Target, a bacterial GNAT family acetyltransferase: MIDKEKFNVLNYVKKEEYCGSMDGMRYMLKKKEKEEGARLEVIIWPEPLCYAKTEEAKKQRREFDFTSEGVFQAAEWLNQQYLDQKPLWELSKTTVTI

Starting antibody Fv: VH: EVQLVQSGAEVKKPGSSVKVSCKASGGSFSNSVFSWVRQAPGQGLEWMGGIFPLYDITNYAQKFQGRVTITADESTSTAYMELSSLRSEDTAVYYCARAPLGRFDNFDSWGQGTLVTVSS VL: NFMLTQPHSVSESPGKTVTISCTRSSGSITNNRVYWYQQRPGSAPTTVIYRNTERPSGVPDRFSGSIDSSSNSASLTISGLKTEDEADYYCQSLPDGSPTLVFGGGTKLTVL

The predicted pose of the binder on its target:
Amino acid sequence: MIDKEKFNVLNYVKKEEYCGSMDGMRYMLKKKEKEEGARLEVIIWPEPLCYAKTEEAKKQRREFDFTSEGVFQAAEWLNQQYLDQKPLWELSKTTVTI
Amino acid sequence: EVQLVQSGAEVKKPGSSVKVSCKASGGSFSNSVFSWVRQAPGQGLEWMGGIFPLYDITNYAQKFQGRVTITADESTSTAYMELSSLRSEDTAVYYCARAPLGRFDNFDSWGQGTLVTVSS
Amino acid sequence: NFMLTQPHSVSESPGKTVTISCTRSSGSITNNRVYWYQQRPGSAPTTVIYRNTERPSGVPDRFSGSIDSSSNSASLTISGLKTEDEADYYCQSLPDGSPTLVFGGGTKLTVL
């Protein structure tokens, strides 16, 4: 679980994608440019494949404001998805290749 | 809003199999998680298993492992539950239930139920 | 593995408040989220509480859910009890490190 009070990755994400995992759930935070300004995009997917090798249809995406508050909300959302989809993450840990 | 319509009641002999269908409408089939829950006469709810169609990942209760097969067919928006080696104790109403992907645990739609009677 | 234990039946008068408990036998009740379902006779279940305390659209605000870690239990509280609330109620949660769903044994609510 992410300690959302200590998850201060905004400056990192300004420069490059931030990747992590939560026991079967893999995630990425990245900057997404839009006409109205930058957005924080958060992507989750199950093990075992990396972002590049995981089919796009198997990725779940959510956007937040590109701000420290948006990063806090992203951490909350990541923790919620870990708990809400726990069977998916647990089952994916036992699947070596699909 | 997602609507779930199940196949009709069945009468089966011991030792046979039953396959119950659950057709979904009014939502994205692949963005759903489907569960199967049964209820024997006068008894409580018993979870049997479920499927994440997007990932083609199934999850079975230990009690039914080896006897139950849950599948999904996106082209017909239909989930299936097949229970084999039927016994009289398998007489129950079988429900399908749906949750949105990302809210796996929020069953927001239930099918009408399918009575399966196993009689000798 | 764990069990969710509910009282077999509860009863109360219209307009009063009833609380239905759901006690987890092993591991902490806070490890996984708790859900509550209502089932009227002859009908499919419907969700009345999800994620411990949240109500789906269309569920009256007189239905509330809570968690008590000291008693290792969840509770469904129905205030302003109405005769239409007479039903069976089930709690549900997940085991730790297991992808299975566990239902409580169910509670018959009678409104007298």

The site is largely helical and centres on target Asp84, Pro87, Leu88 and Leu91, with Pro46, Ala57, Lys58 and Gln60 alongside. In the starting design, CDR-H2 covers much of the nonpolar surface, CDR-H3 and CDR-L3 meet at Pro87, and light-chain arginines pair with Asp84. Binder residues are marked HC (heavy chain) or LC (light chain), unmarked residues belong to the target, and numbering is sequential along each chain. All structures and outcomes are computed, and none has been tested by experiment.

## Round 1: HC L101G

HC Leu101 in CDR-H3 rests against Gln60, and L101G removes its side chain. The change is predicted to be tolerated, and the parent sequence stays as it is. Glycine makes no lasting contact and HC Phe52 leaves Pro87. New hydrogen bonds, from the HC Gly102 backbone to Gln85 and from HC Arg103 to Gln81, may compensate.

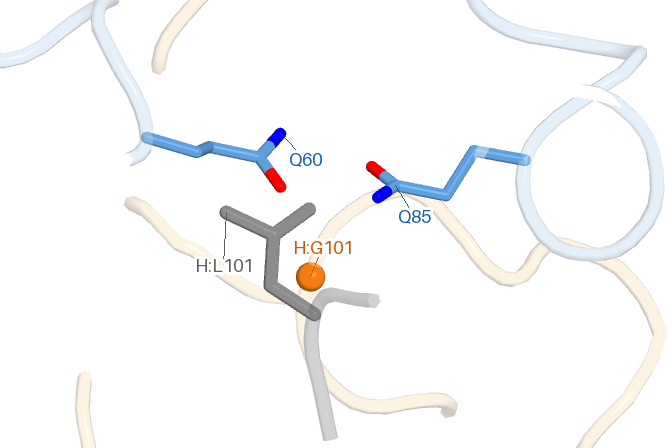
HC L101G, with the old side chain in gray, the new residue in orange and target Gln60 and Gln85 in blue. In every panel, a dashed line is a polar contact in that particular model; the text counts only contacts that most of the models share.

## Round 2: HC Y55M

HC Tyr55 in CDR-H2 lies against Pro46, Lys58 and Leu88 and hydrogen-bonds to Gln60 and the Lys58 backbone. With methionine in its place, the design ranks worse than the parent sequence. No reliable pose emerges, but methionine probably cannot replace a ring and hydroxyl that combine packing with polar recognition.

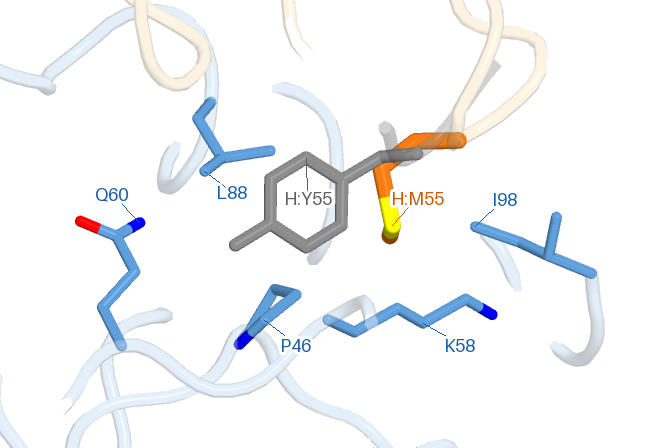
HC Y55M with target Pro46, Lys58, Gln60, Leu88 and Ile98.

## Round 3: HC Y55G

Y55G removes the same HC tyrosine side chain from its place against Pro46, Lys58 and Leu88. This is expected to hurt. The complex cannot be modelled with confidence, plausibly because glycine leaves that surface uncovered and loosens the loop.

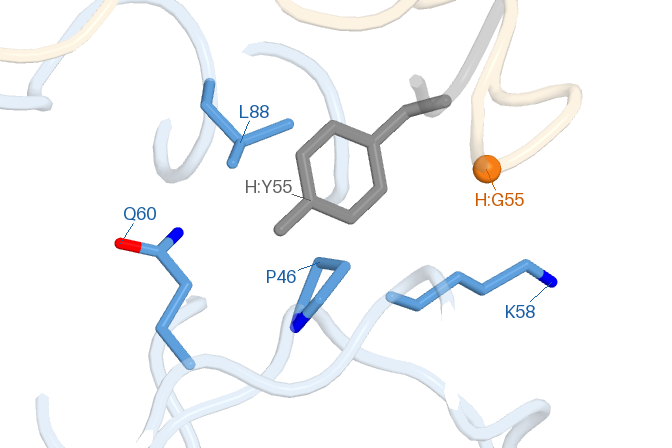
HC Y55G with target Pro46, Lys58, Gln60 and Leu88.

## Round 4: HC and LC interface, LC N32D

LC Asn32 in CDR-L1 only grazes Lys86, and N32D gives it a negative charge at similar size. The change is predicted to be damaging. Although aspartate could in principle pair with lysine, no dependable pose is obtained, and the cause remains unclear.

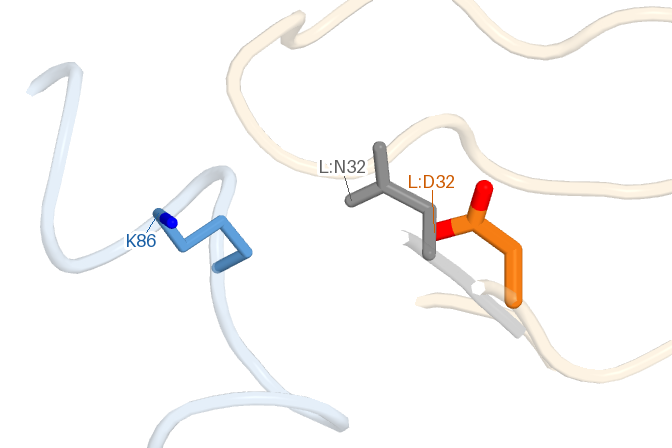
LC N32D with target Lys86.

## Round 5: LC L94D

LC Leu94 in CDR-L3, which lies against Pro87, becomes aspartate. The variant ranks level with the parent sequence and is not kept. The aspartate contacts Lys86 and Pro87, while LC Asp96 comes close to the similarly charged Glu90 and HC Leu101 leaves Gln60. Gains and penalties may cancel.

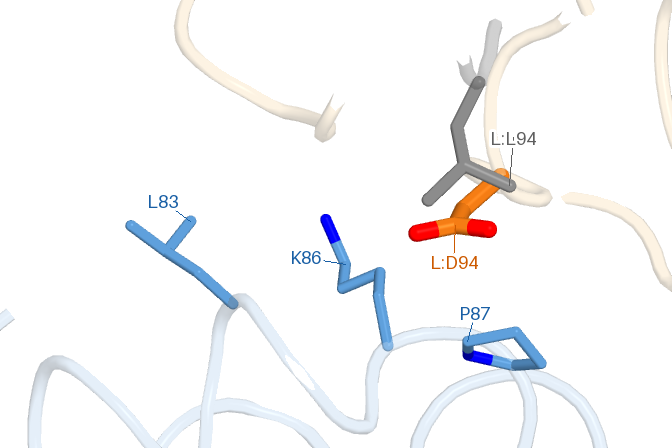
LC L94D with target Leu83, Lys86 and Pro87.

## Round 6: HC L101H

L101H puts a polar ring where HC Leu101 meets Gln60. It is predicted to be tolerated, without displacing the parent sequence. The pose shifts, the histidine just brushes Gln85, and HC Tyr55 loses its hydrogen bond to Gln60. New packing of HC Arg103 against Asp84 and HC Phe104 against Leu91 may make up the difference.

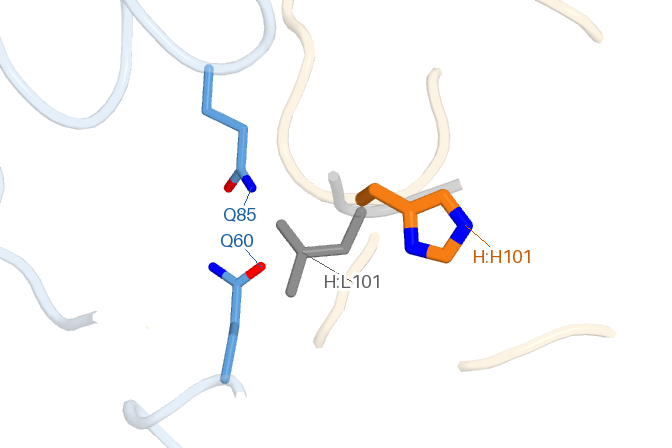
HC L101H with target Gln60 and Gln85.

## Round 7: HC L54K

HC Leu54 in CDR-H2 contacts Ala57 and is changed to lysine. The variant is expected to be a weaker binder. Its pose is uncertain, although repulsion from nearby Lys58 and the loss of a nonpolar contact are reasonable explanations.

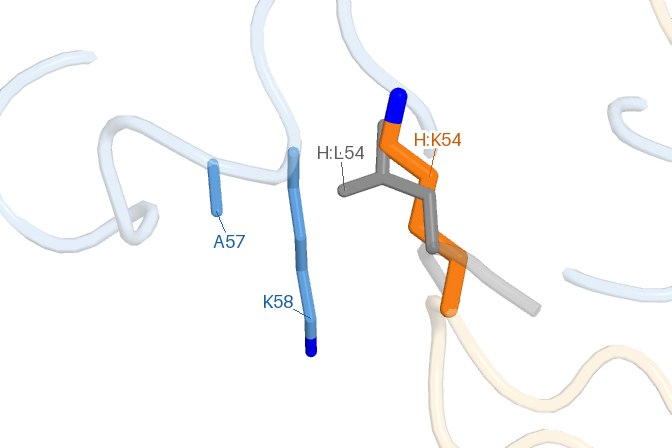
HC L54K with target Ala57 and Lys58.

## Round 8: HC D105Q

HC Asp105 in CDR-H3 makes marginal contact with Asp84, and D105Q substitutes a neutral amide. The change is predicted to be advantageous and enters the parent sequence. The glutamine has no stable target contact, but HC Phe52 reaches Leu91, LC Arg33 meets Leu83, and the LC Asn31 backbone hydrogen-bonds to Lys86. Removing repulsion between the acids probably lets neighbouring loops settle closer.

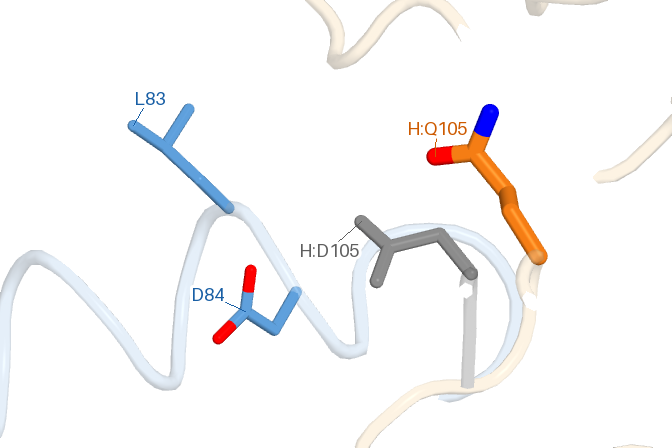
HC D105Q with target Leu83 and Asp84.

## Round 9: HC G102T

HC Gly102 in CDR-H3 skims Gln81, Asp84 and Gln85, and G102T adds a small branched side chain. The ranking is essentially unchanged, so glycine stays. Threonine makes only glancing contact with these residues and Gln60, suggesting spare room but little to gain.

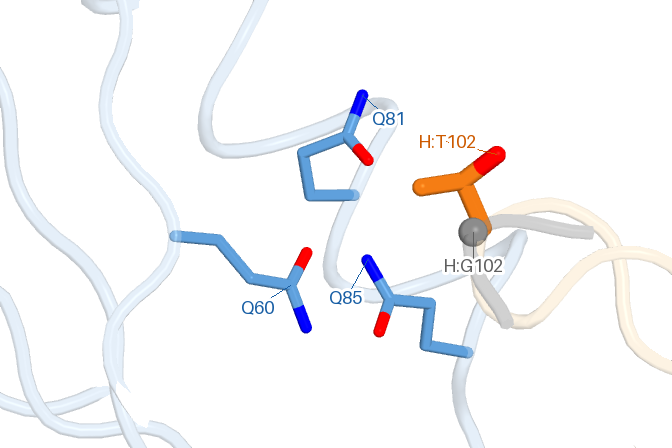
HC G102T with target Gln60, Gln81 and Gln85.

## Round 10: HC N59R

HC Asn59 in CDR-H2 sits against Leu91 and becomes arginine. The design ranks worse than the parent sequence. Arginine keeps that contact and LC Asn32 gains a hydrogen bond to Lys86, so the contacts do not explain the decline. A bulky charged group may be poorly suited to this nonpolar spot.

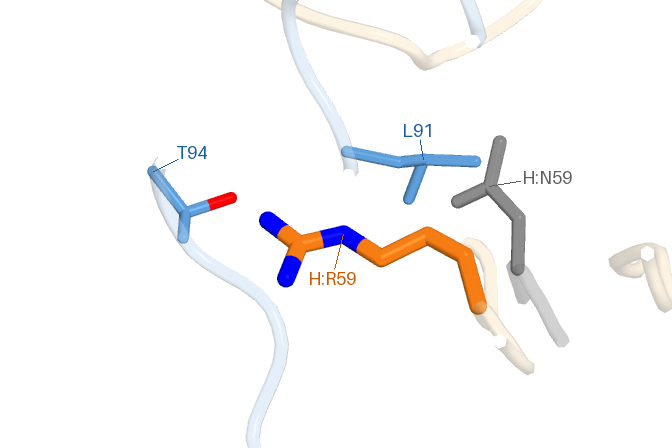
HC N59R with target Leu91 and Thr94.

## Round 11: LC L94N

L94N replaces LC Leu94, still against Pro87, with a small amide. It is predicted to be tolerated but is not carried forward. Asparagine makes little contact with Pro87, while LC Arg33 adds packing against Asp84. As with aspartate, the leucine appears dispensable.

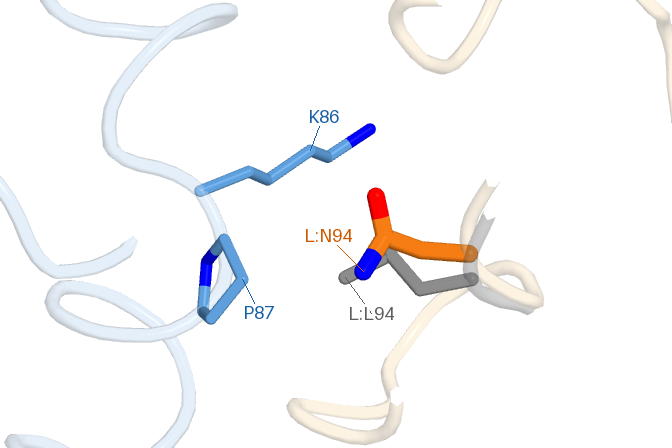
LC L94N with target Lys86 and Pro87.

## Round 12: HC I57M

HC Ile57 in CDR-H2 contacts Leu91, and I57M offers a longer, unbranched nonpolar side chain. The variant ranks far better and becomes the parent sequence. Methionine spans Leu91 and Ser92, probably because its reach and flexibility let it follow the helix surface. LC Asn32 also hydrogen-bonds to Lys86, though round 10 shows that this bond does not guarantee a gain.

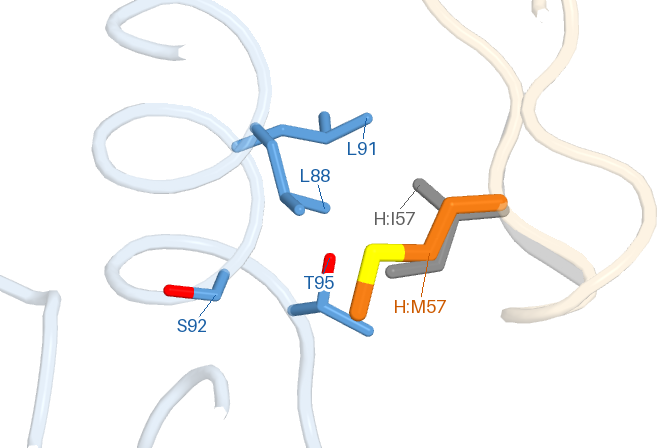
HC I57M with target Leu88, Leu91, Ser92 and Thr95.

## Round 13: LC R51Y

LC Arg51 in CDR-L2 forms a salt bridge with Asp84. Changing it to tyrosine is expected to hurt. The ring still lies against Asp84 but offers no positive charge, which suggests that the charge pairing matters more here than contact alone.

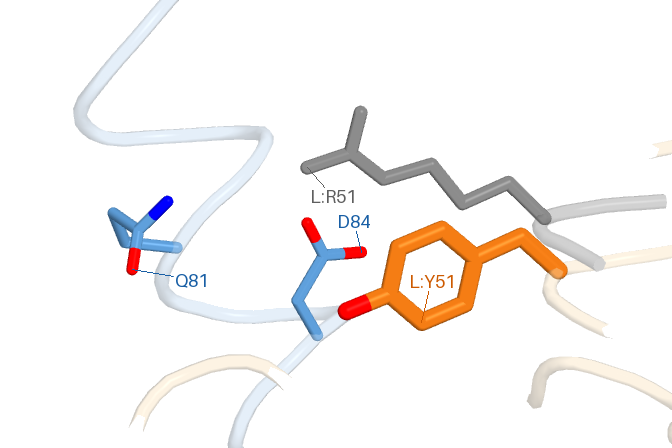
LC R51Y with target Gln81 and Asp84.

## Round 14: LC L101R

LC Leu101 in CDR-L3, in faint contact with Pro87, becomes arginine. The change is predicted to be severely damaging. Arginine likewise only grazes Pro87, but HC Tyr55 loses its hydrogen bond to Gln60 and HC Leu101 its packing there. This part of CDR-L3 usually adjoins the heavy chain, so a long charged side chain may disturb how the domains present their loops.

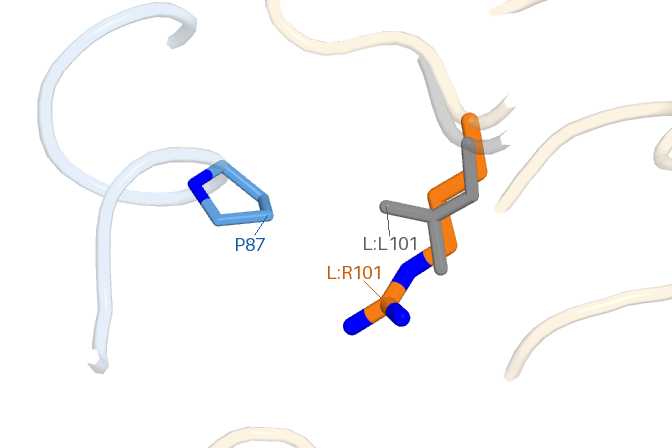
LC L101R with target Pro87.

## Round 15: HC Y55D

Y55D places a short acid where HC Tyr55 covers Pro46, Lys58 and Leu88 and hydrogen-bonds to Gln60 and the Lys58 backbone. The variant is expected to be a much weaker binder than the parent sequence. Aspartate trades all of this for a salt bridge with Lys58. HC Met57 also loses Ser92, HC Leu101 loses Gln60, and LC Asn32 loses its bond to Lys86. Together with the methionine and glycine variants, this suggests that the tyrosine anchors the wider interface.

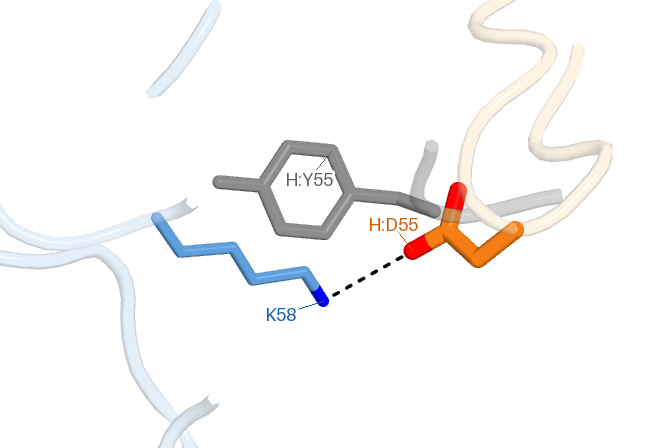
HC Y55D with target Lys58, the old binder superimposed on the new pose.

## Round 16: HC R103L

HC Arg103 in CDR-H3 lightly touches Asp84 and is changed to leucine. The design ranks about the same, and the parent sequence is retained. Leucine settles against Asp84, and HC Phe104 gains contact with Gln85 and Leu88. The added packing may simply offset the loss of a positive charge near the acid.

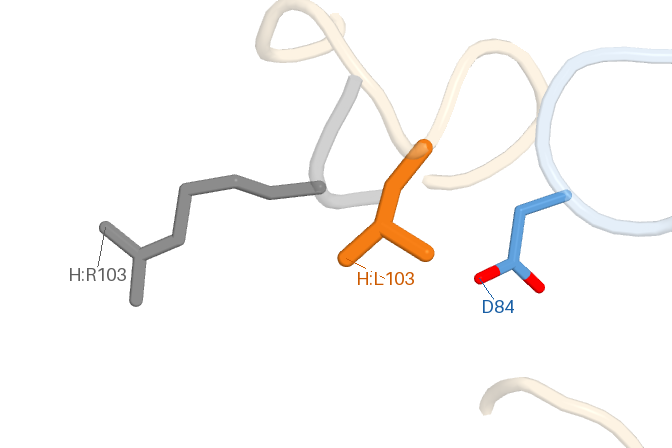
HC R103L with target Asp84, the old binder overlaid on the new pose.

## Round 17: HC F104A

In the parent sequence, HC Phe104 of CDR-H3 only brushes Asp84, and F104A trims it to a methyl group. The change is expected to help and is carried forward. The alanine backbone hydrogen-bonds to the Asp84 backbone, although LC Asn31 loses its backbone bond to Lys86. Removing an underused ring probably lets the loop approach the helix.

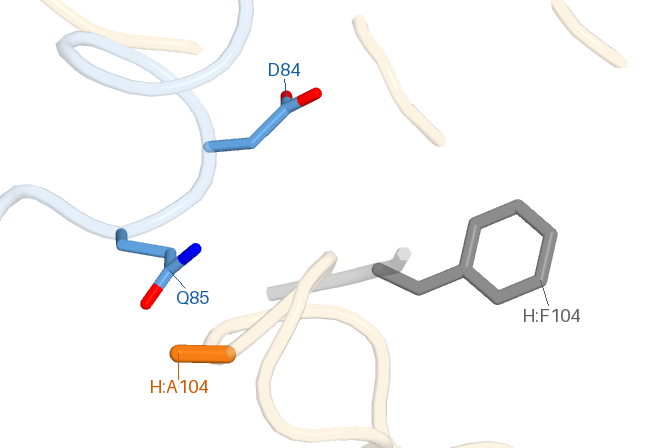
HC F104A with target Asp84 and Gln85, the old binder superimposed on the new pose.

## Round 18: LC P99K

LC Pro99 in CDR-L3 rests against Pro87, Glu90 and Leu91 and becomes lysine. The variant ranks worse. Lysine retains Glu90 and Leu91 without forming a salt bridge, and it loses Pro87. The LC Asn31 backbone bond to Lys86 returns, but apparently does not make up for proline's compact fit and rigidity.

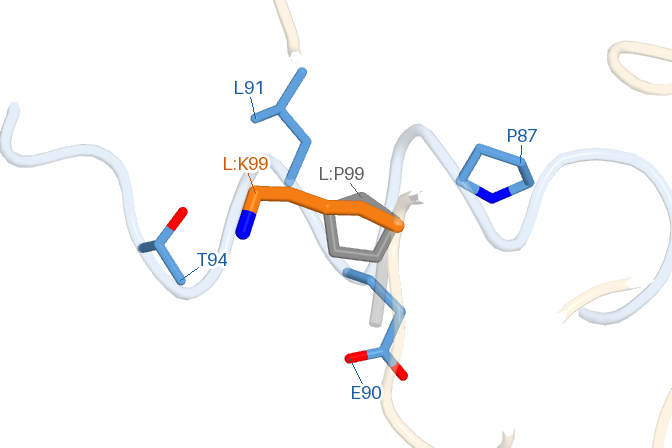
LC P99K with target Pro87, Glu90, Leu91 and Thr94.

## Final design and target preferences

The best design carries HC I57M, F104A and D105Q. It ranks far better than the start, and its interface is predicted with confidence.

Final Fv: VH: EVQLVQSGAEVKKPGSSVKVSCKASGGSFSNSVFSWVRQAPGQGLEWMGGIFPLYDMTNYAQKFQGRVTITADESTSTAYMELSSLRSEDTAVYYCARAPLGRAQNFDSWGQGTLVTVSS VL: NFMLTQPHSVSESPGKTVTISCTRSSGSITNNRVYWYQQRPGSAPTTVIYRNTERPSGVPDRFSGSIDSSSNSASLTISGLKTEDEADYYCQSLPDGSPTLVFGGGTKLTVL

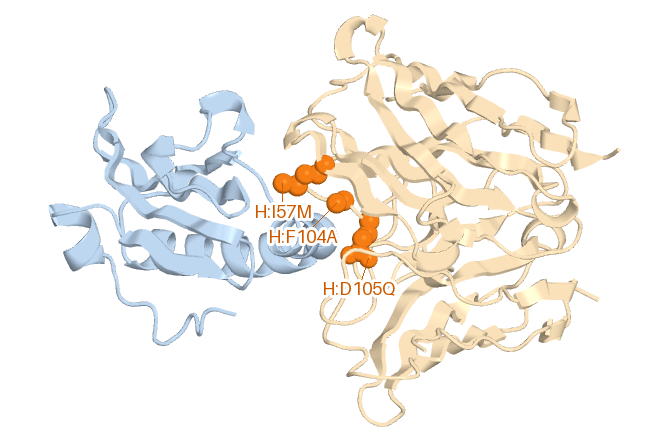
The whole final complex, with the target in pale blue, the binder in pale orange and side chains that differ from the start as orange spheres.

The predictions favor aromatic and nonpolar coverage from CDR-H2. HC Tyr55 supplies a ring against Pro46, Lys58 and Leu88 together with hydrogen bonds, and every replacement tried ranks worse. HC Phe52 covers Pro87, Leu88 and Leu91, a flexible HC Met57 extends to Ser92, and a compact LC Pro99 fits against the same helical surface.

Around Asp84, the models favor positive partners at LC Arg33 and LC Arg51, a neutral residue at HC 105, and a small one at HC 104 that permits backbone contact. HC 101, 102 and 103 and LC 94 accept the changes tried without benefit.

The predictions argue against an acid at HC 55, HC 105 or LC 32, and against a positive charge at HC 54, HC 59, LC 99 or LC 101. A nearby opposite charge on the target is not enough reason to give up a side chain that already fits.